Side-chain replacements in a minibinder against a DUF3575 domain-containing protein

The starting design is a 63-residue, three-helix minibinder that lies against a largely hydrophobic surface of a DUF3575 domain-containing protein from a Flavobacteriaceae bacterium. All structures here are models, and the effects on binding are computed estimates that have not been tested by experiment.

Target sequence: MKKLILLFTLLFVITLNAQEQPQETPLVNEIKLNVGYSLLAVPEFSFERILNEESSVGISLAVSIDNDVDLNYILTPYYRFFFGKKHAAGFFIEGNAAVFSEQYNFKNETGFGLGIAVGGKFLSKRNWIGELHLGLGRTLINEDKIAEAYPRVGISIGKRF

Starting binder sequence: EKKKKSFADYVFSDDRFEFLLRLMVPFLEVLGENFDPDDPEFGPAYSFFRSLADSFSERRRRR

Folding the sequences together gives this model.
């Protein structure tokens, strides 16, 4: 008798917990391709996570496939604040950091820097994204061997999901 | 042969930065057809980048 009561109690608790499903979350993830950089043989992809209506964090990775540029890759974690205040979209400012590798004297050198950008994110009703951003950053580590600045420029398309 | 450029020098070189600005024009035109430039959410961003594109086009016409 007592074991059966315990079993029903445990099953009841499990059933109650199974009925508490998480609310369907709003669309908070974005993947984007920098078409501008990609056409310059430096394809860049970004993943962005919306934190609220006014802010997001993300990370961009660009790799060079062109022999005319010293860049091997640049990895850019970033934070954005959106002045539109409704959809994490519209006019924004961005703070970013960059870890990037460039060739110097036939060796790969790694630099680190901090930067800022401004931009506009245009969100369609079907959650497609057009984005423009413009900025630059300053190299803070290894600036003797690697460029003292890095660009943050984008003409991007993407999707929120 | 030319020496390789840093990433910043590559992107901001006259040839490549001009390409990006020229690409931005039709991109902005598509945006302008789909968004109200007076929209409080999108209008300020559209106006900023449109002004930027127009400013660089003006400089190219001057001698």
């Amino acid at each position: 008798m007592k074991k059966l009561i315990l079993l029903f109690t445990l099953l009841f608790v499990i059933t109650l917990n199974a009925q508490e499903q998480p609310q369907e979350t709003p669309l908070v993830n974005e993947i984007k391709l920098n078409v501008g950089y990609s056409l310059l043989a430096v394809p860049e992809f970004s993943f962005e996570r919306i934190l609220n209506e006014e802010s997001s964090v993300g990370i961009s990775l660009a790799v060079s496939i062109d022999n005319d540029v010293d860049l091997n890759y640049i990895l850019t974690p970033y934070y954005r604040f959106f002045f539109g205040k409704k959809h994490a979209a519209g006019f924004f400012i961005e703070g970013n950091a960059a870890v990037f590798s460039e060739q110097y004297n036939f060796k790969n050198e790694t630099g680190f820097g901090l930067g800022i950008a401004v931009g506009g994110k245009f969100l369609s009703k079907r959650n497609w994204i057009g984005e423009l951003h413009l900025g630059l950053g300053r190299t803070l580590i290894n600036e003797d061997k690697i460029a003292e600045a890095y660009p943050r420029v984008g003409i991007s398309i993407g999707k929120r999901f | 042969e030319k020496k390789k450029k840093s990433f910043a020098d590559y992107v901001f070189s006259d040839d490549r930065f001009e390409f990006l600005l020229r690409l931005m024009v039709p991109f902005l035109e598509v945006l302008g057809e789909n968004f109200d430039p007076d929209d409080p959410e999108f209008g300020p961003a559209y106006s900023f980048f449109r002004s930027l594109a127009d400013s660089f086009s003006e400089r190219r016409r001057r001698r």

The binder's N-terminal loop runs beside target D68 and D70. Its first helix sets F7, V11 and F12 around target P151, while its second reaches from a helical segment at target L40 to the strands bearing L132 and I155. The following loop and third helix cover the region around target F122. Each design is compared with the parent sequence, meaning the best one so far.

1. F to P at position 49 replaces a ring in the third helix that rests on target G119, L132 and H133. Predicted binding is much weaker. Proline makes no stable contact, and binder E41, F42 and Y46 also lose contacts. Since proline lacks a backbone NH, it probably disturbs the helix as well as removing the ring.

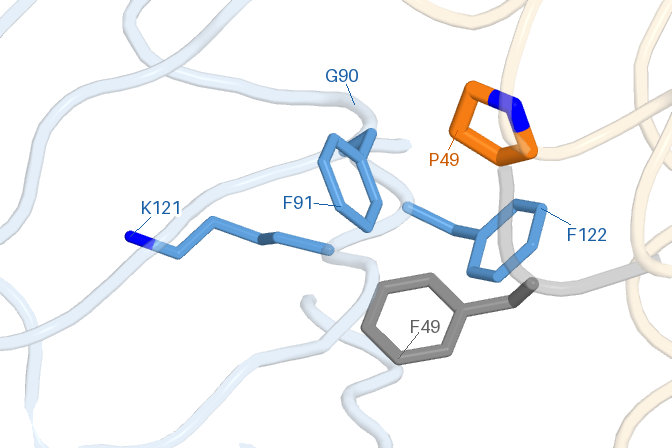
F to P at position 49 near target F91 and F122, with the old binder overlaid on the new pose (old side chain gray, new orange, target residues blue). Here and below, any dashes link polar atoms that lie close in one sampled model; a bond that most other predictions lack is treated as absent in the text.

2. R to N at position 16 accompanies F to Y at position 49. In the second helix, R16 touches target L40 and forms a salt bridge with target D68, while F49 sits as before. The design scores above the parent sequence and succeeds it. N16 retains the L40 contact without the salt bridge, and Y49 lies on target L132 and L134. The ion pair thus seems dispensable, although neither replacement can be credited alone.

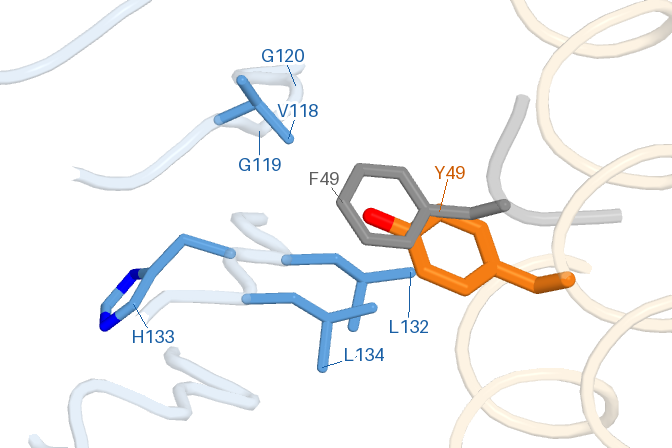
F to Y at position 49 beside target G119, L132, H133 and L134.

3. M to A at position 24 shortens a second-helix side chain that contacts target L132, L134 and I155. This design outperforms the parent sequence in silico, and the alanine is carried forward. A24 touches only L132, and binder Y49 leaves target L134. Lost contacts do not explain the gain, but a small, helix-favoring residue may fit more easily against the target's strands.

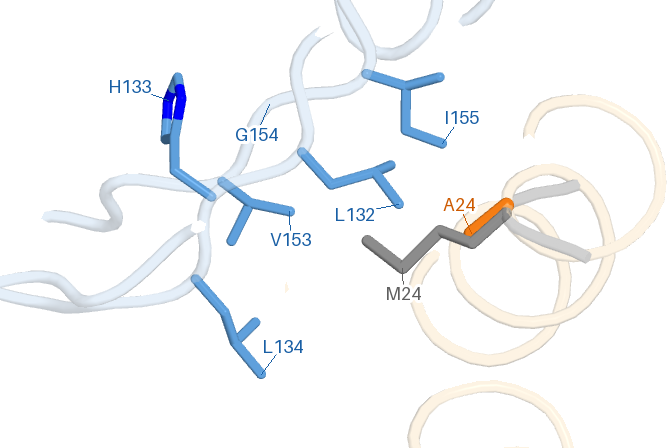
M to A at position 24 facing target L132, L134 and I155.

4. F to Y at position 27 is paired with P to V at position 40. F27, in the second helix, lies on target G130, L132, I155 and I157, and the loop residue P40 only grazes target K86. The pair scores far below the parent sequence. Y27 hydrogen-bonds to the backbone of target E131 and S156 but loses G130 and I157, while V40 meets target F122. A hydroxyl may suit this nonpolar site poorly, or the loop may need its rigid proline.

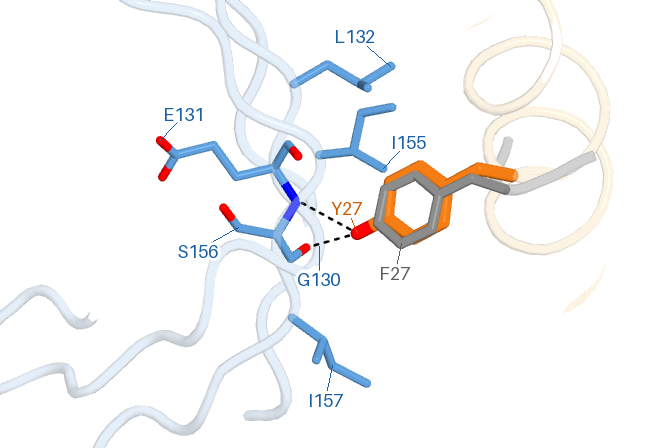
F to Y at position 27 among target G130, E131, L132, I155, S156 and I157.

5. This design combines V to A at position 11 with F to M at position 35. V11 contacts target Y37, P151 and V153, and F35 extends from its loop across target F122, L123, S124, W128, I129 and G130. The result is much weaker predicted binding. A11 reaches only P151, and M35 only F122 and L123. Reduced nonpolar coverage at either site could be responsible.

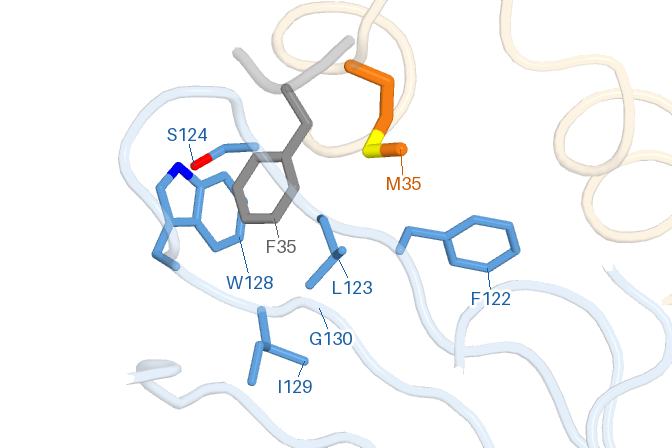
F to M at position 35 beside target F122, L123, S124 and W128 to G130.

6. In the N-terminal loop, the replacements are K to R at position 2 and K to Y at position 5. K2 has no persistent target contact, and K5 forms a backbone hydrogen bond with target D70. The design scores about level with the parent sequence, which is retained. R2 remains free and Y5 makes the same bond, which plausibly survives because it involves no side-chain atoms.

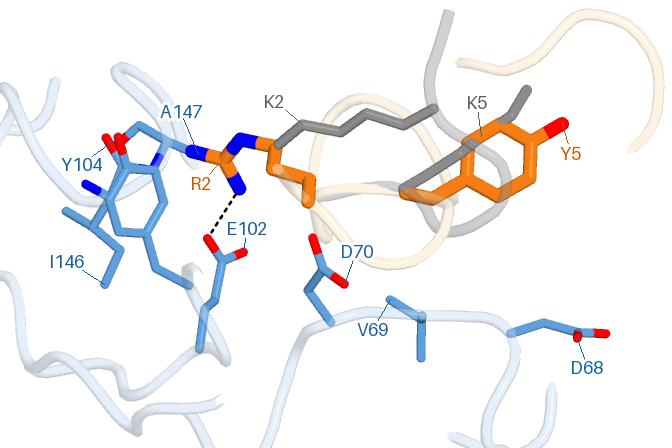
K to R at position 2 and K to Y at position 5 near target D68, V69 and D70.

7. F to L at position 35 comes with Y to F at position 49. F35 covers the patch from target F122 to G130, and Y49 touches target L132. The design underperforms in silico. L35 holds only F122, whereas F49 keeps the L132 contact, and new hydrogen bonds from binder N34 to target S124 and K125 evidently do not compensate. Losing the broad ring at position 35 is a plausible cause, though the missing hydroxyl at 49 may contribute.

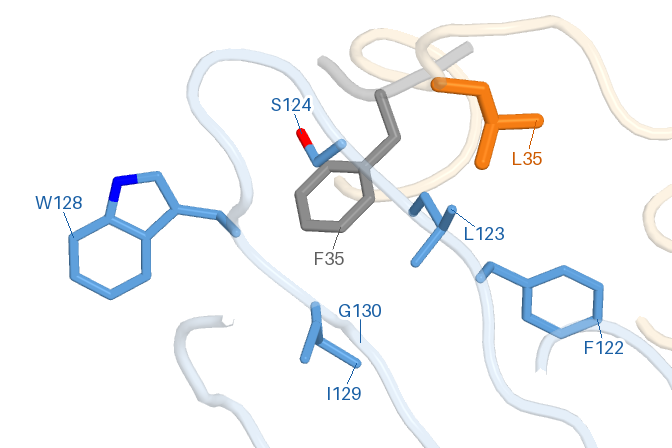
F to L at position 35 beside target F122, L123, S124 and W128 to G130.

8. D to E at position 39 lengthens a loop residue that forms a salt bridge with target K86, and Y to H at position 49 changes the ring on target L132. Predicted binding is far weaker. E39 keeps its charge but has no lasting contact. H49 touches target F122 and L132, while binder A24 and L28 lose their contacts with L132 and F122, respectively. Either the broken ion pair or the more polar ring could account for the decline.

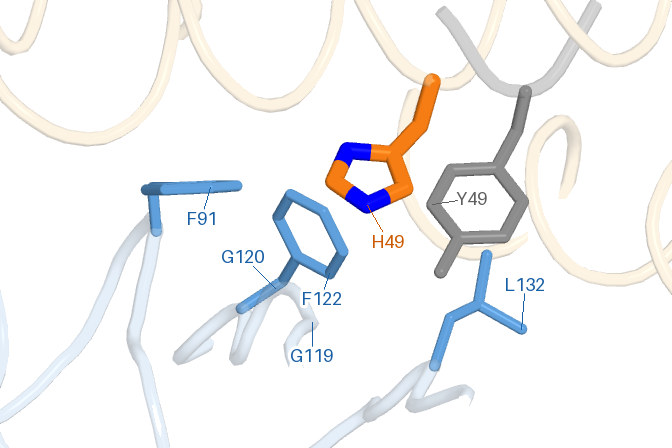
Y to H at position 49 near target F122 and L132, with the old binder overlaid on the new pose.

9. A to I at position 8 enlarges a first-helix residue lying against target A149 and Y150. Predicted binding is essentially unchanged, and the alanine stays. I8 adds a contact with target P151, so the site appears to have room for more bulk without rewarding it.

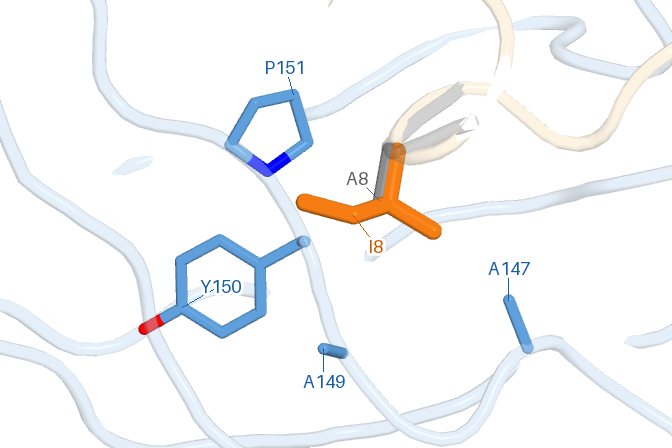
A to I at position 8 beside target A149, Y150 and P151.

10. Here P to F at position 40 joins F to M at position 48. P40 brushes target K86, and F48, in the third helix, rests on target L134. The design falls far below the parent sequence in silico. The model cannot place it reliably, so no new contacts can be assigned. This is the second poor result involving loss of P40, but both include another replacement.

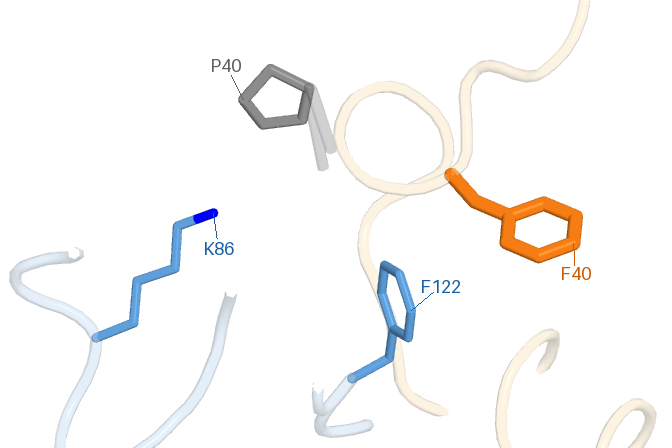
P to F at position 40 near target K86 and F122, with the variant overlaid on the earlier design's pose.

11. K to I at position 2 exchanges a charged residue with no stable target contact for a hydrophobic one. The design scores about the same and is not adopted. I2 also remains unengaged, suggesting that this position lies outside the interface.

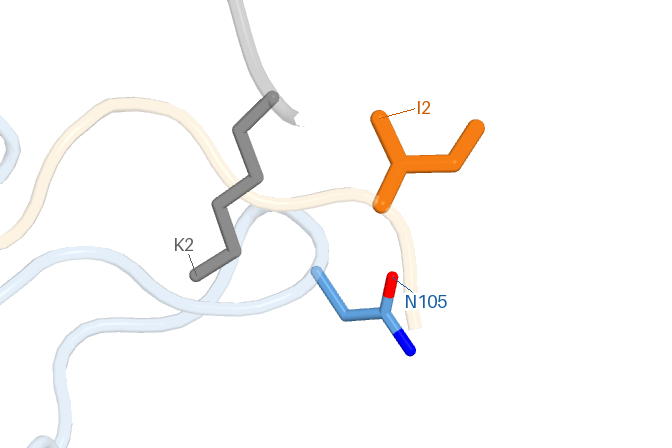
K to I at position 2, shown with target N105 and the old binder overlaid on the new pose.

12. Both replacements are in the second helix: N to W at position 16 and F to Q at position 27. N16 touches target L40, and F27 contacts target G130, L132, I155 and I157. The design underperforms by a wide margin in silico, and its binding mode is uncertain. Glutamine is chemically a poor match for those aliphatic residues, although the bulk of tryptophan could also interfere.

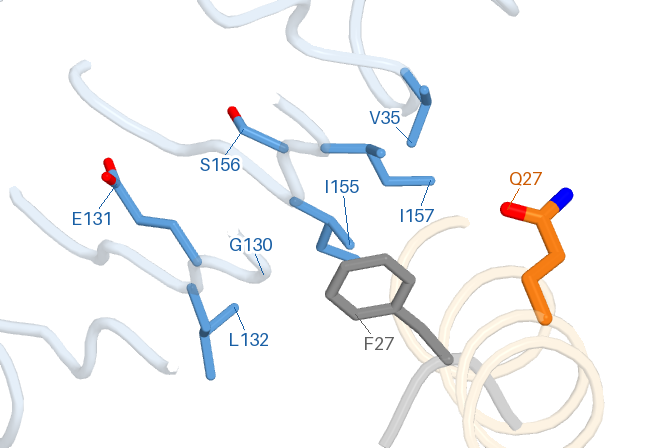
F to Q at position 27 among target G130, L132, I155 and I157.

13. Y to H at position 49, the residue on target L132, is now made alone. It scores far below the parent sequence, showing that histidine suffices for a large predicted loss without the change at position 39. H49 contacts target G119 and L132, but binder A24, L28 and L31 lose contacts with target L132, F122 and G130, respectively. The smaller, more polar ring may support the neighboring hydrophobic packing less well.

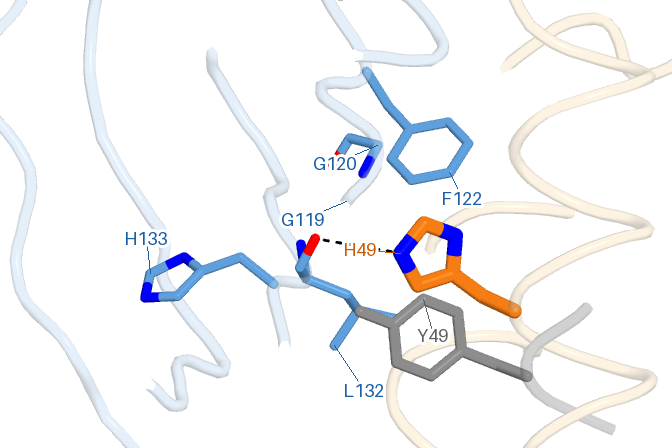
Y to H at position 49 near target G119, F122 and L132, with the old binder overlaid on the new pose.

14. N to E at position 16 is combined with D to N at position 36. N16 lies on target L40, and D36, in a loop, makes marginal contact with target L123. Predicted binding is much weaker, and no dependable pose emerges. Glutamate might be repelled by target D68, the former partner of binder R16, or the loop might depend on its aspartate.

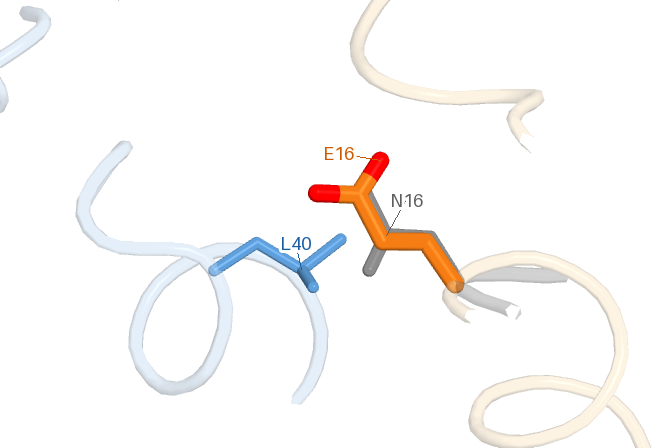
N to E at position 16 beside target L40.

15. The N-terminal loop receives E to G at position 1 and K to M at position 5. E1 has no regular partner, and K5 bonds through its backbone to target D70. The design outperforms the parent sequence in silico and takes its place. G1 stays free, while M5 forms backbone hydrogen bonds with both D68 and D70 of the target. The loop may sit better, or removing a glutamate near these acidic residues may help.

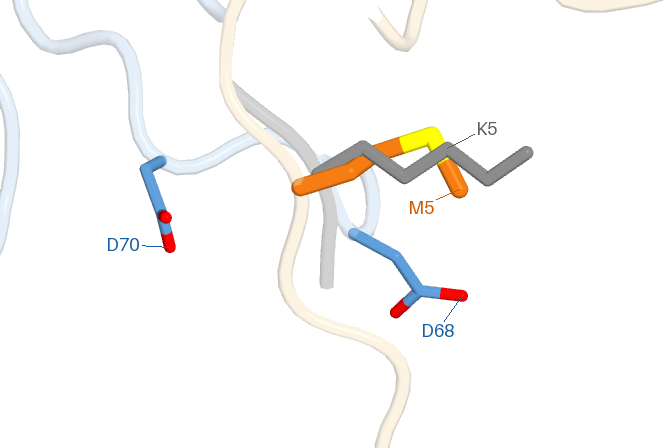
K to M at position 5 beside target D68 and D70.

16. K to H at position 2 and K to P at position 3 replace an unengaged lysine and one that only skims target D68. Predicted binding changes little, so the parent sequence stands. Neither new residue holds a contact, and binder M5 loses its bond to target D68. That bond is therefore unlikely to explain the preceding gain by itself.

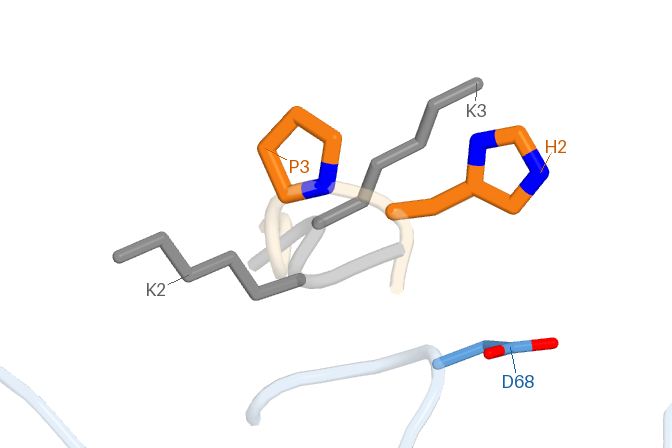
K to H at position 2 and K to P at position 3 near target D68.

Design 15 is the best overall. It carries G1, M5, N16, A24 and Y49, scores far above the starting design, and has a confidently modeled interface.

Final binder sequence: GKKKMSFADYVFSDDNFEFLLRLAVPFLEVLGENFDPDDPEFGPAYSFYRSLADSFSERRRRR

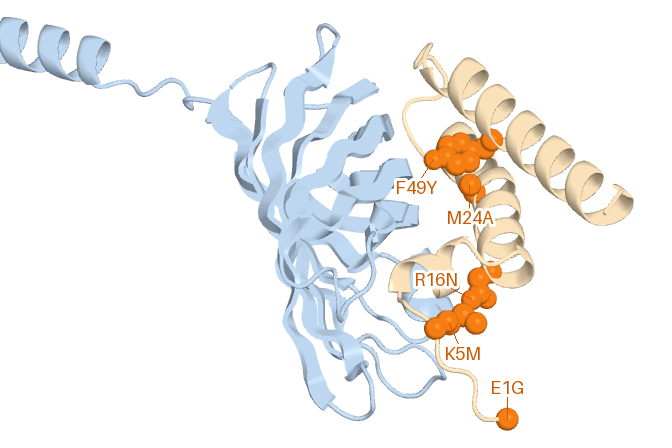
The final complex, with the target pale blue, the binder pale orange and side chains that differ from the start as orange spheres.

Against this target, the predictions favor broad nonpolar coverage. Binder F7, V11 and F12 cover the area around target Y37, P151 and V153, and Y10, F19 and L20 meet target L40, although of these only V11 is varied. The strands around target F122, L132 and I155 appear best served by phenylalanine at binder positions 27 and 35, a small residue at 24 and a large aromatic ring at 49, preferably tyrosine. Paired replacements give more tentative support for retaining N16, D36, P40, F48 and the salt bridge from D39 to target K86. Binder positions 2, 3 and 8 tolerate the changes tried, and position 5 binds through its backbone.

The clearest choices to avoid are proline and histidine at position 49. With less certainty, the predictions also disfavor polar groups at 27, smaller side chains at 11 and 35, and tryptophan or glutamate at 16.